Q: The target is an N-acetyltransferase from Alistipes sp., and the sequence shown may be only one of its domains. The binder is a 94-residue minibinder.
Target sequence: MAKHNVKNNRDEERYEMEVDGELAVIEYDFPQEGVIVLTHTFVPEHLEGRGLGSELVEAVLGDIRDQGWKMVPQCGFVAHYVQRHPQWEELLYNEVTVE
Starting binder sequence: RAALELSREAEIVGEIMDRLARGELLRGFSAEELRRFLAMSPEEQERVLVELAERYARENGPSVEEYRRIVEEYGRVYRARAVLAAQRQLARLQ

Folding the sequences together gives this model.
């Protein structure tokens, strides 16, 4: 149940969610086409304890699914979330390349 | 200042993930060993990662039991990172 808009800022290579004039973000890179590595999550101290990190992750994973990407949750926050919500495991990069 | 609103477990998970990203758990693998790892089944790859994490912890001071438990529990997530890291490391050796 997302209550805030989450934007993919391609120029800064991060997803952004603005709450109360502050920004919660998930940073990423693309080491190869179609594979997004989620590298770091920042939630401002003012916003801690409100479930906003989970809201951000849910929106980000939804966008990754809609884009048809596979992900590597290098960030421990996202990795922990995926472990607790196994419906998202299908997005994990798990292909063995035969090329 | 940005801080994760997460359990201590998530911090440990991230710490181990960073070591995989930097190739620390796969350090010293030959190209042949990397190819062998990449050809393993998912279950075998996960077991190898547990062994590598235990060896890392034994050599560097973190709790071996804690590292083993975390890597076992988060096996599929760590596998995704490890496969990517192995592929990139193999490409550099060739």
């Amino acid at each position: 149940m997302a209550k805030h808009n989450v934007k993919n800022n391609r120029d800064e290579e991060r997803y952004e969610m603005e709450v109360d004039g502050e920004l919660a973000v998930i940073e990423y890179d693309f080491p190869q086409e179609g594979v997004i590595v989620l590298t770091h999550t920042f939630v401002p101290e003012h916003l801690e304890g409100r479930g906003l990190g989970s809201e951000l992750v849910e929106a980000v994973l939804g966008d990754i699914r809609d884009q048809g990407w596979k992900m590597v949750p290098q960030c421990g926050f996202v990795a922990h979330y995926v472990q607790r919500h196994p419906q998202w495991e299908e997005l994990l990069y798990n292909e063995v390349t035969v090329e | 200042r940005a801080a994760l609103e997460l359990s201590r477990e998530a911090e440990i998970v991230g710490e181990i993930m960073d070591r995989l990203a930097r190739g620390e758990l796969l350090r010293g693998f030959s190209a042949e060993e990397l190819r062998r790892f990449l050809a393993m089944s998912p279950e075998e790859q996960e077991r190898v990662l547990v062994e590598l994490a235990e060896r890392y912890a034994r050599e560097n001071g973190p709790s071996v039991e804690e590292y083993r438990r975390i890597v076992e529990e988060y096996g599929r997530v760590y596998r995704a990172r490890a496969v990517l890291a192995a592929q990139r490391q193999l490409a550099r050796l060739q």
All of the structures and binding outcomes discussed here are computed predictions, not measurements. The starting design is the first incumbent. Take Y74L, on the binder's helix 4: how does that candidate compare?

A: It is expected to be a far weaker binder, so Y74 stays. In the incumbent, Y74 lies against the target's A79, H80 and Q83. With L74 the model no longer settles on a trustworthy binding pose, so there are no new contacts to compare. A likely reason is that leucine has neither the aromatic ring nor the hydroxyl that tyrosine offers this mixed surface.

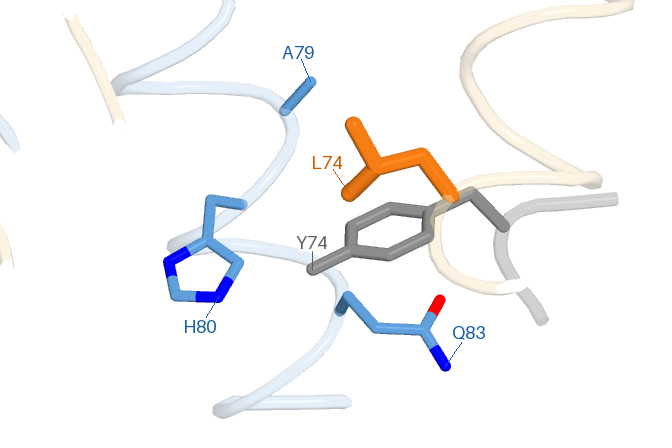
Close-up of Y74L beside the target's A79, H80 and Q83, with the old side chain in gray, the new one in orange and the target's residues in blue. Only one of the repeated predictions is pictured each time, with dashes for its possible hydrogen bonds; the text counts only contacts that most of the models share.

Q: The neighboring residue on helix 4 is E73. What happens with E73H?

A: The calculation strongly disfavors it, and E73 is kept. The backbone of residue 73 hydrogen-bonds to the target's Q83 both before and after the mutation, and the histidine side chain even adds packing against Q83. The listed contacts therefore don't explain the large loss.

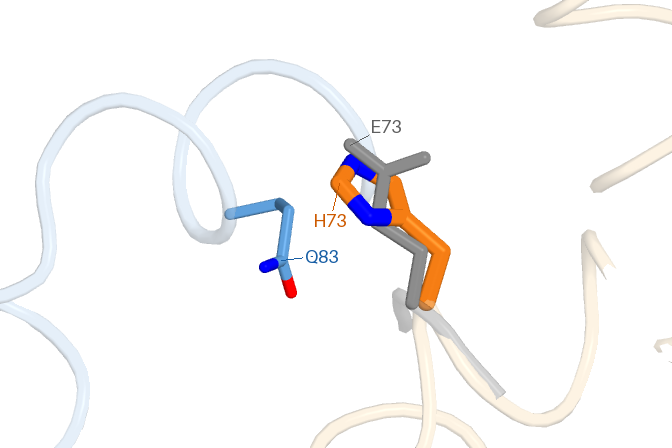
Close-up of E73H with the target's Q83.

Q: Next come two mutations together, E5K/R76E. E5 is in the binder's N-terminal loop and R76 is on helix 4. How does the pair do?

A: This candidate is expected to be much weaker, and neither mutation is adopted. Before the change, E5 packs against the target's E48 and its side chain hydrogen-bonds to the backbone of G49, while R76 forms a salt bridge with the target's E89. Afterwards there is no reliable pose. R76E would replace an attraction to E89 with like-charge repulsion, which may contribute, but the pair was not separated, so the blame can't be assigned.

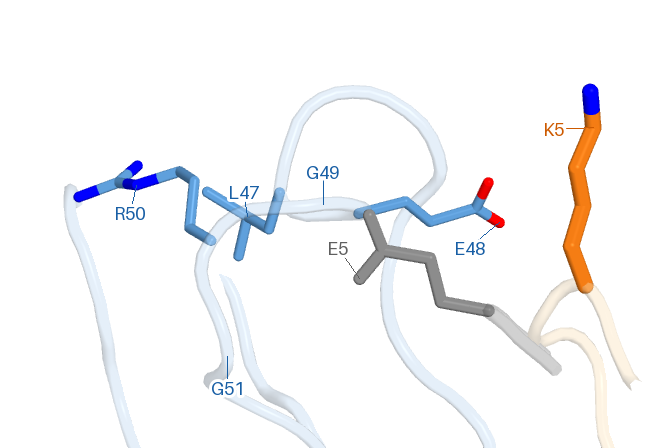
Close-up of E5K, one of the two mutations, with the target's L47, E48, G49, R50 and G51.

Q: At the very start of the same loop, what does R1H do?

A: It makes next to no predicted difference, and the incumbent keeps R1. That is notable because R1 packs against the target's E45 and forms a salt bridge with it, whereas H1 has no lasting contact with the target. L6 also loses its packing on the target's F77. One inference is that the salt bridge at this chain end contributes little overall.

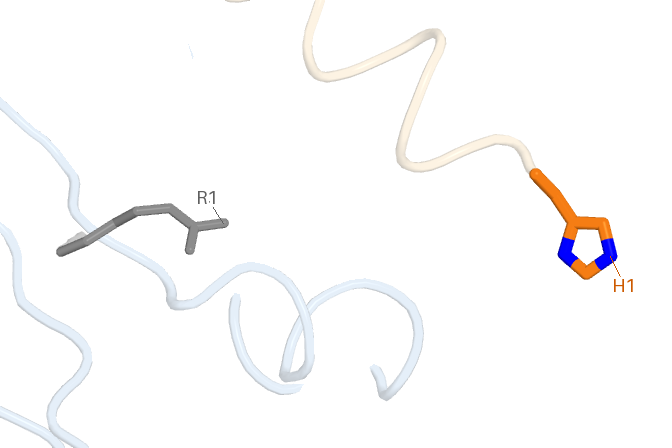
Close-up of R1H, with the old binder laid onto the new pose and no target residue close enough to be drawn.

Q: Q87 sits toward the end of helix 4. How does Q87H fare?

A: It is disfavored by the calculation, so the glutamine remains. Q87 hydrogen-bonds to the target's Y93 and T97 and packs on Y93. H87 makes only slight contact with Y93 and E95. Elsewhere, the binder's V13 gains packing on the target's G76 while A10 loses its packing on H80. The weaker hold on Y93 is a plausible reason for the drop.

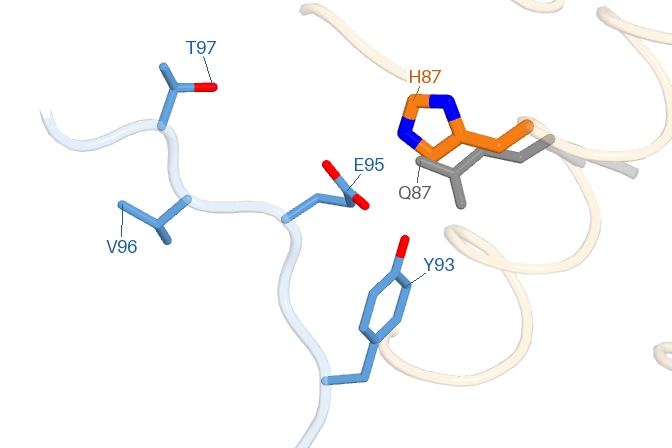
Close-up of Q87H with the target's Y93, E95, V96 and T97.

Q: And at the same position, Q87R?

A: This too is expected to be a weaker binder, and Q87 stays again. The arginine packs on the target's E95 but gives up the hydrogen bonds to Y93 and T97 and the packing on Y93. Opposite charges should make E95 an attractive neighbor for arginine, so the inference is that this contact doesn't repay what is lost at Y93 and T97.

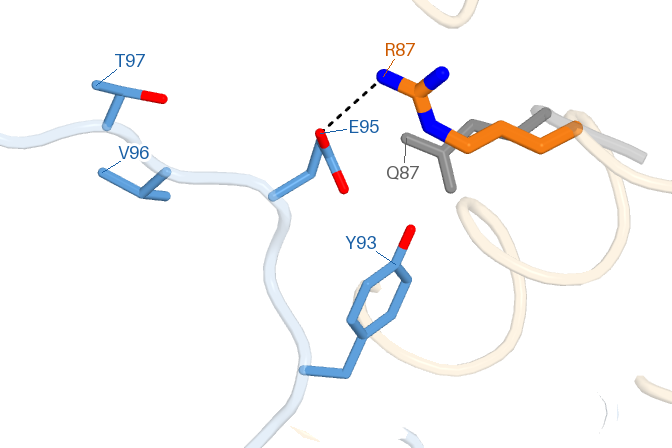
Close-up of Q87R with the target's Y93, E95, V96 and T97.

Q: Back up helix 4, what about the double mutation E73D/Y74E?

A: The prediction is a much weaker binder, and both original residues are retained. The incumbent has the backbone of E73 bonded to the target's Q83, and Y74 packed on A79, H80 and Q83. The candidate has no dependable pose. Y74E swaps an aromatic side chain for a charged one, which probably suits the surface around A79 poorly, though the pair can't show how much E73D matters.

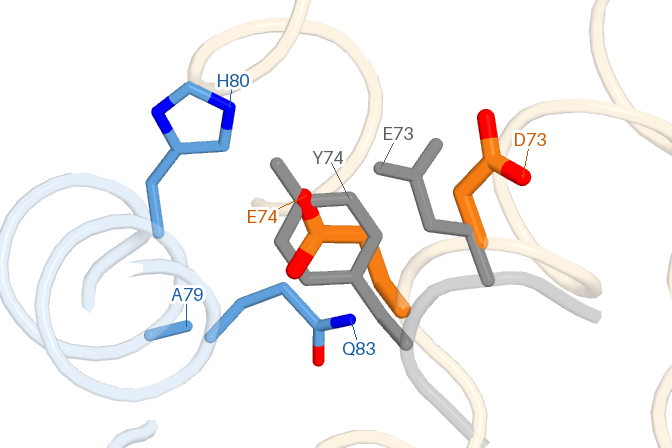
Close-up of E73D/Y74E with the target's A79, H80 and Q83.

Q: Further along helix 4, how does R81Q compare?

A: It is favored by the calculation and becomes the new incumbent. R81 packs on the target's V72 and hydrogen-bonds to Q74. Q81 keeps the packing on V72, but the bond to Q74 is absent from this pose. The contact list alone would not predict a gain. Perhaps an uncharged side chain is simply more at ease beside the nonpolar V72.

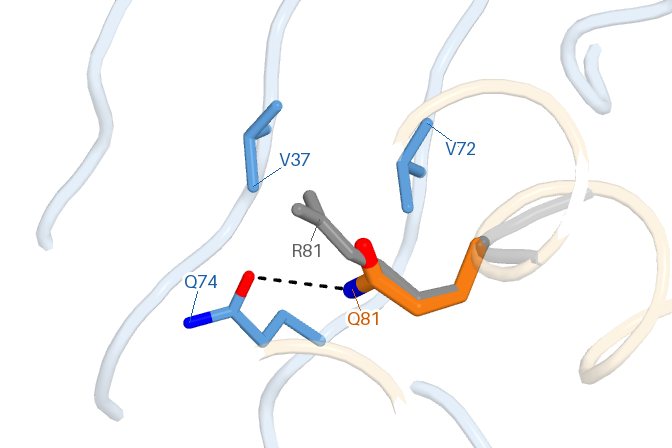
Close-up of R81Q with the target's V37, V72 and Q74.

Q: With R81Q in place, what does Y74F/V77Y do? Both positions are on helix 4.

A: The candidate is expected to bind far more weakly, so Y74 and V77 both stay. In the current incumbent, Y74 packs on the target's A79, H80 and Q83 and also hydrogen-bonds to H80, while V77 packs on P73, A79 and V82. The model finds no convincing pose for the double mutant. Phenylalanine keeps the ring but lacks the hydroxyl, and tyrosine is much larger than valine. Either change could be at fault, since they were tried only together.

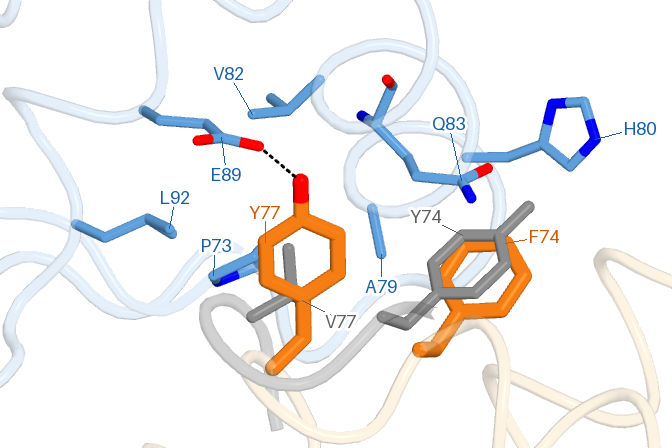
Close-up of Y74F/V77Y with the target's P73, A79, H80, V82, Q83, E89 and L92.

Q: Now a pair that joins the loop and helix 4: L4I/E73S. What is the result?

A: The calculation favors it, and both mutations join R81Q in the incumbent. I4 keeps the packing of L4 on the target's T41, V43 and F77. At position 73, the backbone bond to the target's Q83 gives way to one made by the serine side chain. The binder's A3 also gains packing on F42. Serine's small, polar side chain seems suited to Q83, but the improvement belongs to the pair, not to either mutation alone.

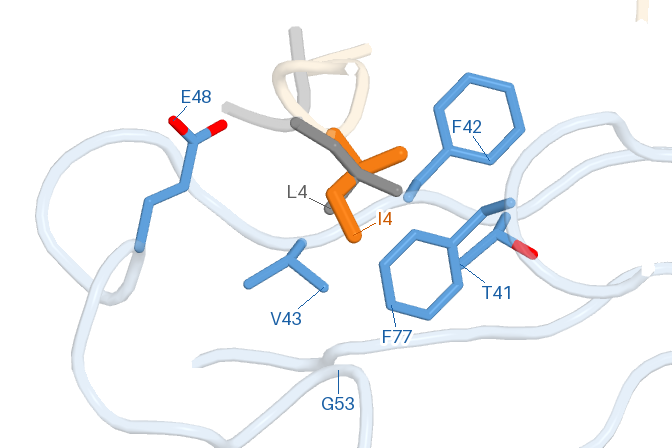
Close-up of L4I, one of the two mutations, with the target's T41, F42, V43, E48, G53 and F77.

Q: Away from helix 4, L38 is on helix 2. How does L38Y do?

A: It is predicted to be a much weaker binder, and L38 is kept. L38 packs on the target's V96, whereas Y38 packs on E95 instead. R76 gains packing on E89, and E5 no longer sits near the like-charged E48, but I4 loses T41 and A10 loses H80. Trading a nonpolar partner for a charged one may be part of the cost.

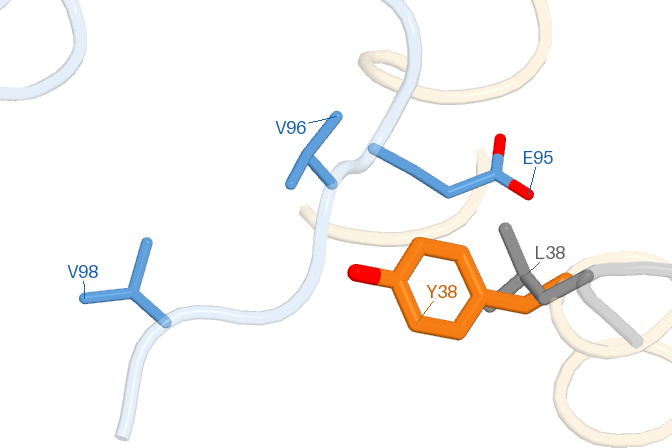
Close-up of L38Y with the target's E95, V96 and V98.

Q: What about A80M/Q87E, both on helix 4?

A: This candidate is strongly disfavored by the calculation, and the incumbent is unchanged. Beforehand, A80 packs on the target's L92 and Y93, and Q87 packs on Y93 and hydrogen-bonds to it. Afterwards no pose is reliable. Methionine is bulkier than alanine, and glutamate brings a negative charge to an end of the helix near the target's E95, so either could plausibly hurt. The pair leaves that open.

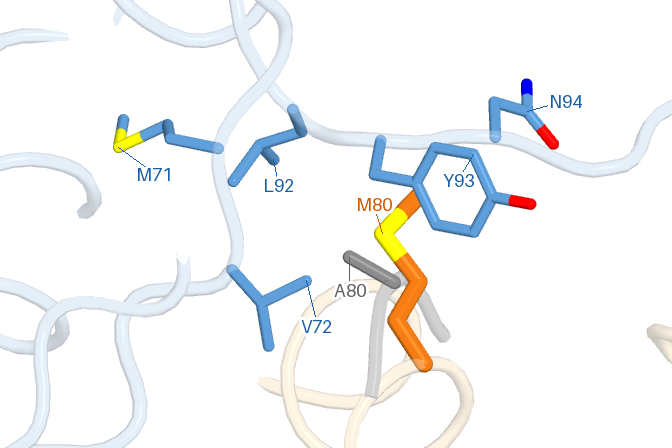
Close-up of A80M, one of the two mutations, with the target's M71, V72, L92, Y93 and N94.

Q: Helix 1 carries E15. What does E15D change?

A: It is expected to be a weaker binder, so E15 remains. Neither side chain has a lasting contact with the target, and the charge is the same. The differences lie elsewhere: L6 gains packing on the target's H80 and R76 on E89, while A3 loses F42 and I4 loses T41 and V43. The weaker loop contacts fit the result, but why a change at position 15 should cause them is unclear.

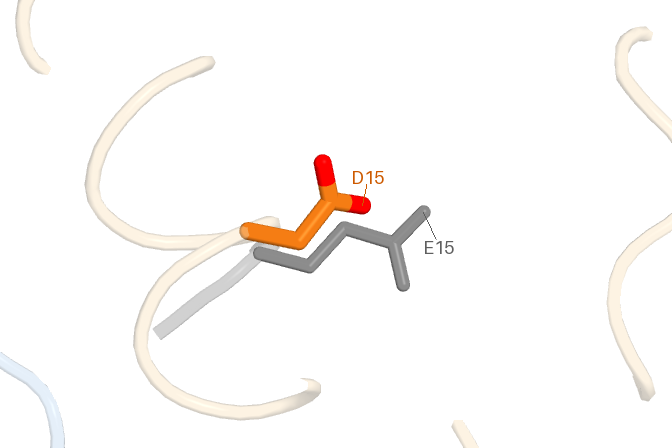
Close-up of E15D, with no target residue close enough to be drawn.

Q: Then L6A/D18Y, with one mutation in the loop and the other on helix 1?

A: The calculation disfavors the pair, and neither is carried forward. L6 packs on the target's F77, and A6 has no steady contact there. D18 only grazes Q74, and Y18 doesn't hold on to the target either. A3 also loses F42 and I4 loses V43, although R76 gains packing on E89 and E5 moves away from the like charge of E48. Alanine's small size probably explains the lost F77 contact, but D18Y may share responsibility for the outcome.

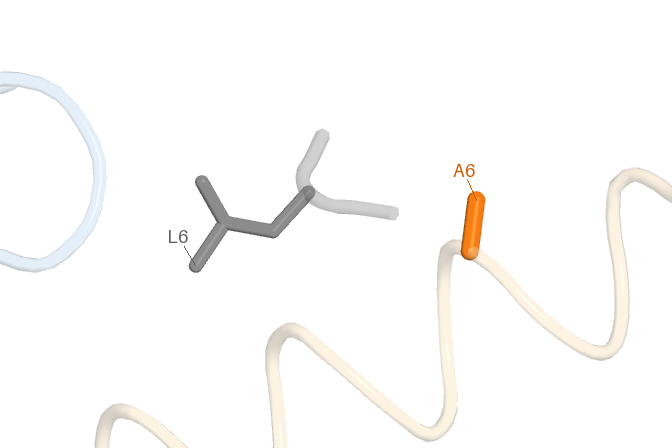
Close-up of L6A, one of the two mutations, with the old binder laid onto the new pose and no target residue close enough to be drawn.

Q: Also on helix 1, how does A21G compare?

A: It is expected to be a weaker binder, and A21 is retained. Alanine and glycine each make only a marginal contact with the target's Q74, and no other contact is seen to change. The interface gives no explanation for this one.

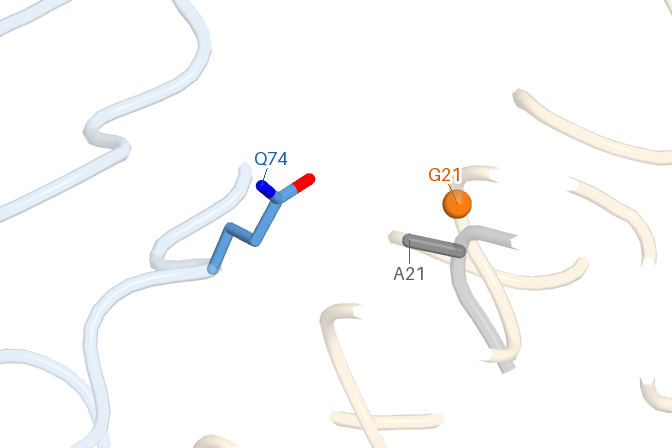
Close-up of A21G with the target's Q74.

Q: On helix 4, L84 is still untested. What does L84M do?

A: It is disfavored by the calculation, so leucine stays. L84 packs on the target's P31 and Y93. M84 keeps both and adds V37 and V72, yet the candidate still falls behind. A3 loses its packing on F42, which may offset some of the gain, but the contacts don't settle the matter.

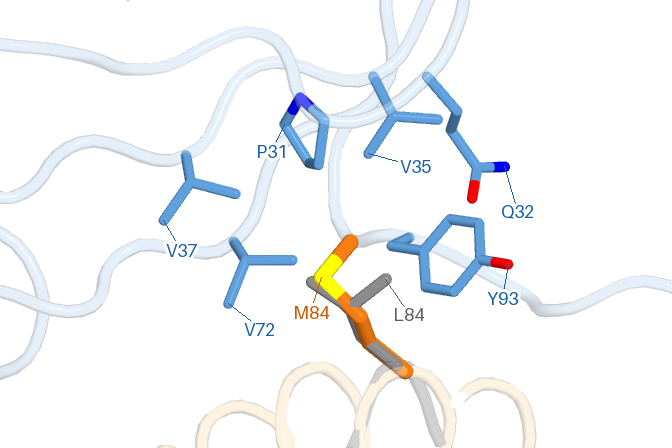
Close-up of L84M with the target's P31, Q32, V35, V37, V72 and Y93.

Q: And L84W, at the same position?

A: The prediction is a far weaker binder, and L84 is kept once more. W84 packs on the target's P31, Q32, V35, V37, V72 and Y93, a much wider reach than leucine's. R76 gains packing on E89 and Q81 on Q74, and E5 no longer sits near E48. Against that, I4 loses V43 and L6 loses F77. Tryptophan's bulk may be gained at the expense of the loop's fit.

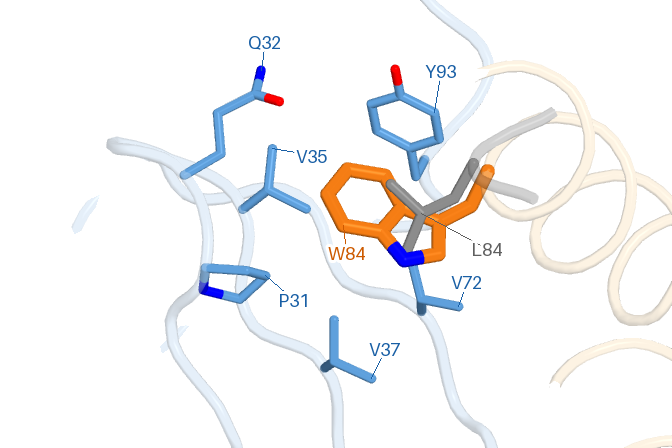
Close-up of L84W with the target's P31, Q32, V35, V37, V72 and Y93.

Q: Y78 is on helix 4 too. How does Y78V turn out?

A: It is expected to be a stronger binder and replaces the incumbent. Neither Y78 nor V78 has a steady contact with the target, so any benefit must be indirect. Other residues gain packing: V13 on the target's A79, M17 on P73 and V77 on L92. The smaller side chain may let the helices sit better, but that is only an inference.

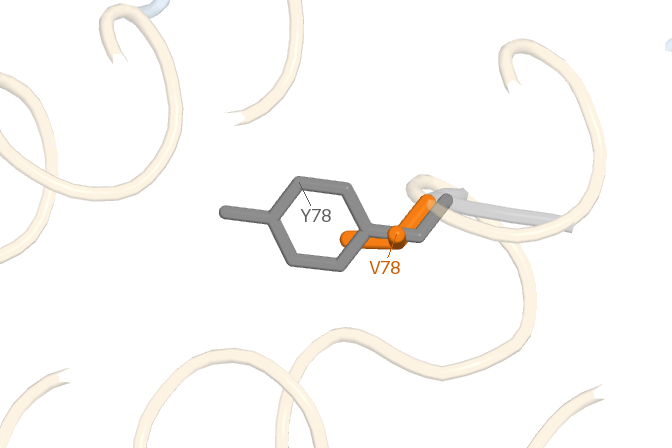
Close-up of Y78V, with no target residue close enough to be drawn.

Q: Which design is the overall best, and what does it carry?

A: The best is this last incumbent, with L4I, E73S, Y78V and R81Q. It is predicted to be a far stronger binder than the starting design, and its modelled interface is confident.
Final binder sequence: RAAIELSREAEIVGEIMDRLARGELLRGFSAEELRRFLAMSPEEQERVLVELAERYARENGPSVEEYRRIVESYGRVVRAQAVLAAQRQLARLQ

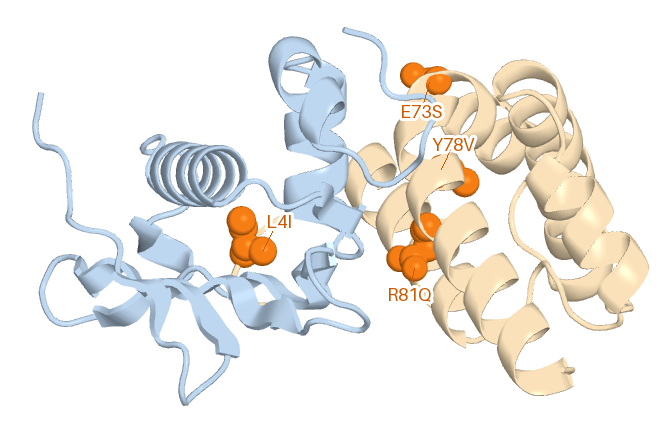
The whole final complex, with the target in pale blue, the binder in pale orange and the side chains that differ from the start as orange spheres.

Q: What, then, does this target want from a binder?

A: The predictions favor a helix 4 that carries most of the interface, supported by helix 1 and the N-terminal loop.

Position 74 wants tyrosine, which packs on the target's A79, H80 and Q83 and hydrogen-bonds to H80. Leucine alone fails badly there, and phenylalanine and glutamate fail in pairs. Beside it, serine at 73 bonds to Q83 and is favored together with L4I, while histidine is strongly disfavored.

Position 77 holds a compact nonpolar valine against P73, A79, V82 and L92, and position 80 a small alanine against L92. Larger residues at these two sites appear only in failed pairs, so the case against them is suggestive. Leucine suits position 84, against P31 and Y93. Methionine and tryptophan touch more of the target there and still do worse, so added contact is no guarantee of a better design.

Among polar positions, 87 favors glutamine, which bonds to Y93; histidine and arginine both lose ground. Position 81 prefers neutral glutamine to arginine, next to V72 and Q74. R76 pairs with E89, and reversing its charge looks unwise, though that was tried only alongside E5K.

In the loop, nonpolar residues at 4 and 6 meet V43 and F77. R1, by contrast, seems dispensable as far as histidine can show.

Finally, residues with little or no target contact still matter. Y78V helps, while E15D and A21G hurt, so the predictions favor testing such positions rather than assuming they are neutral.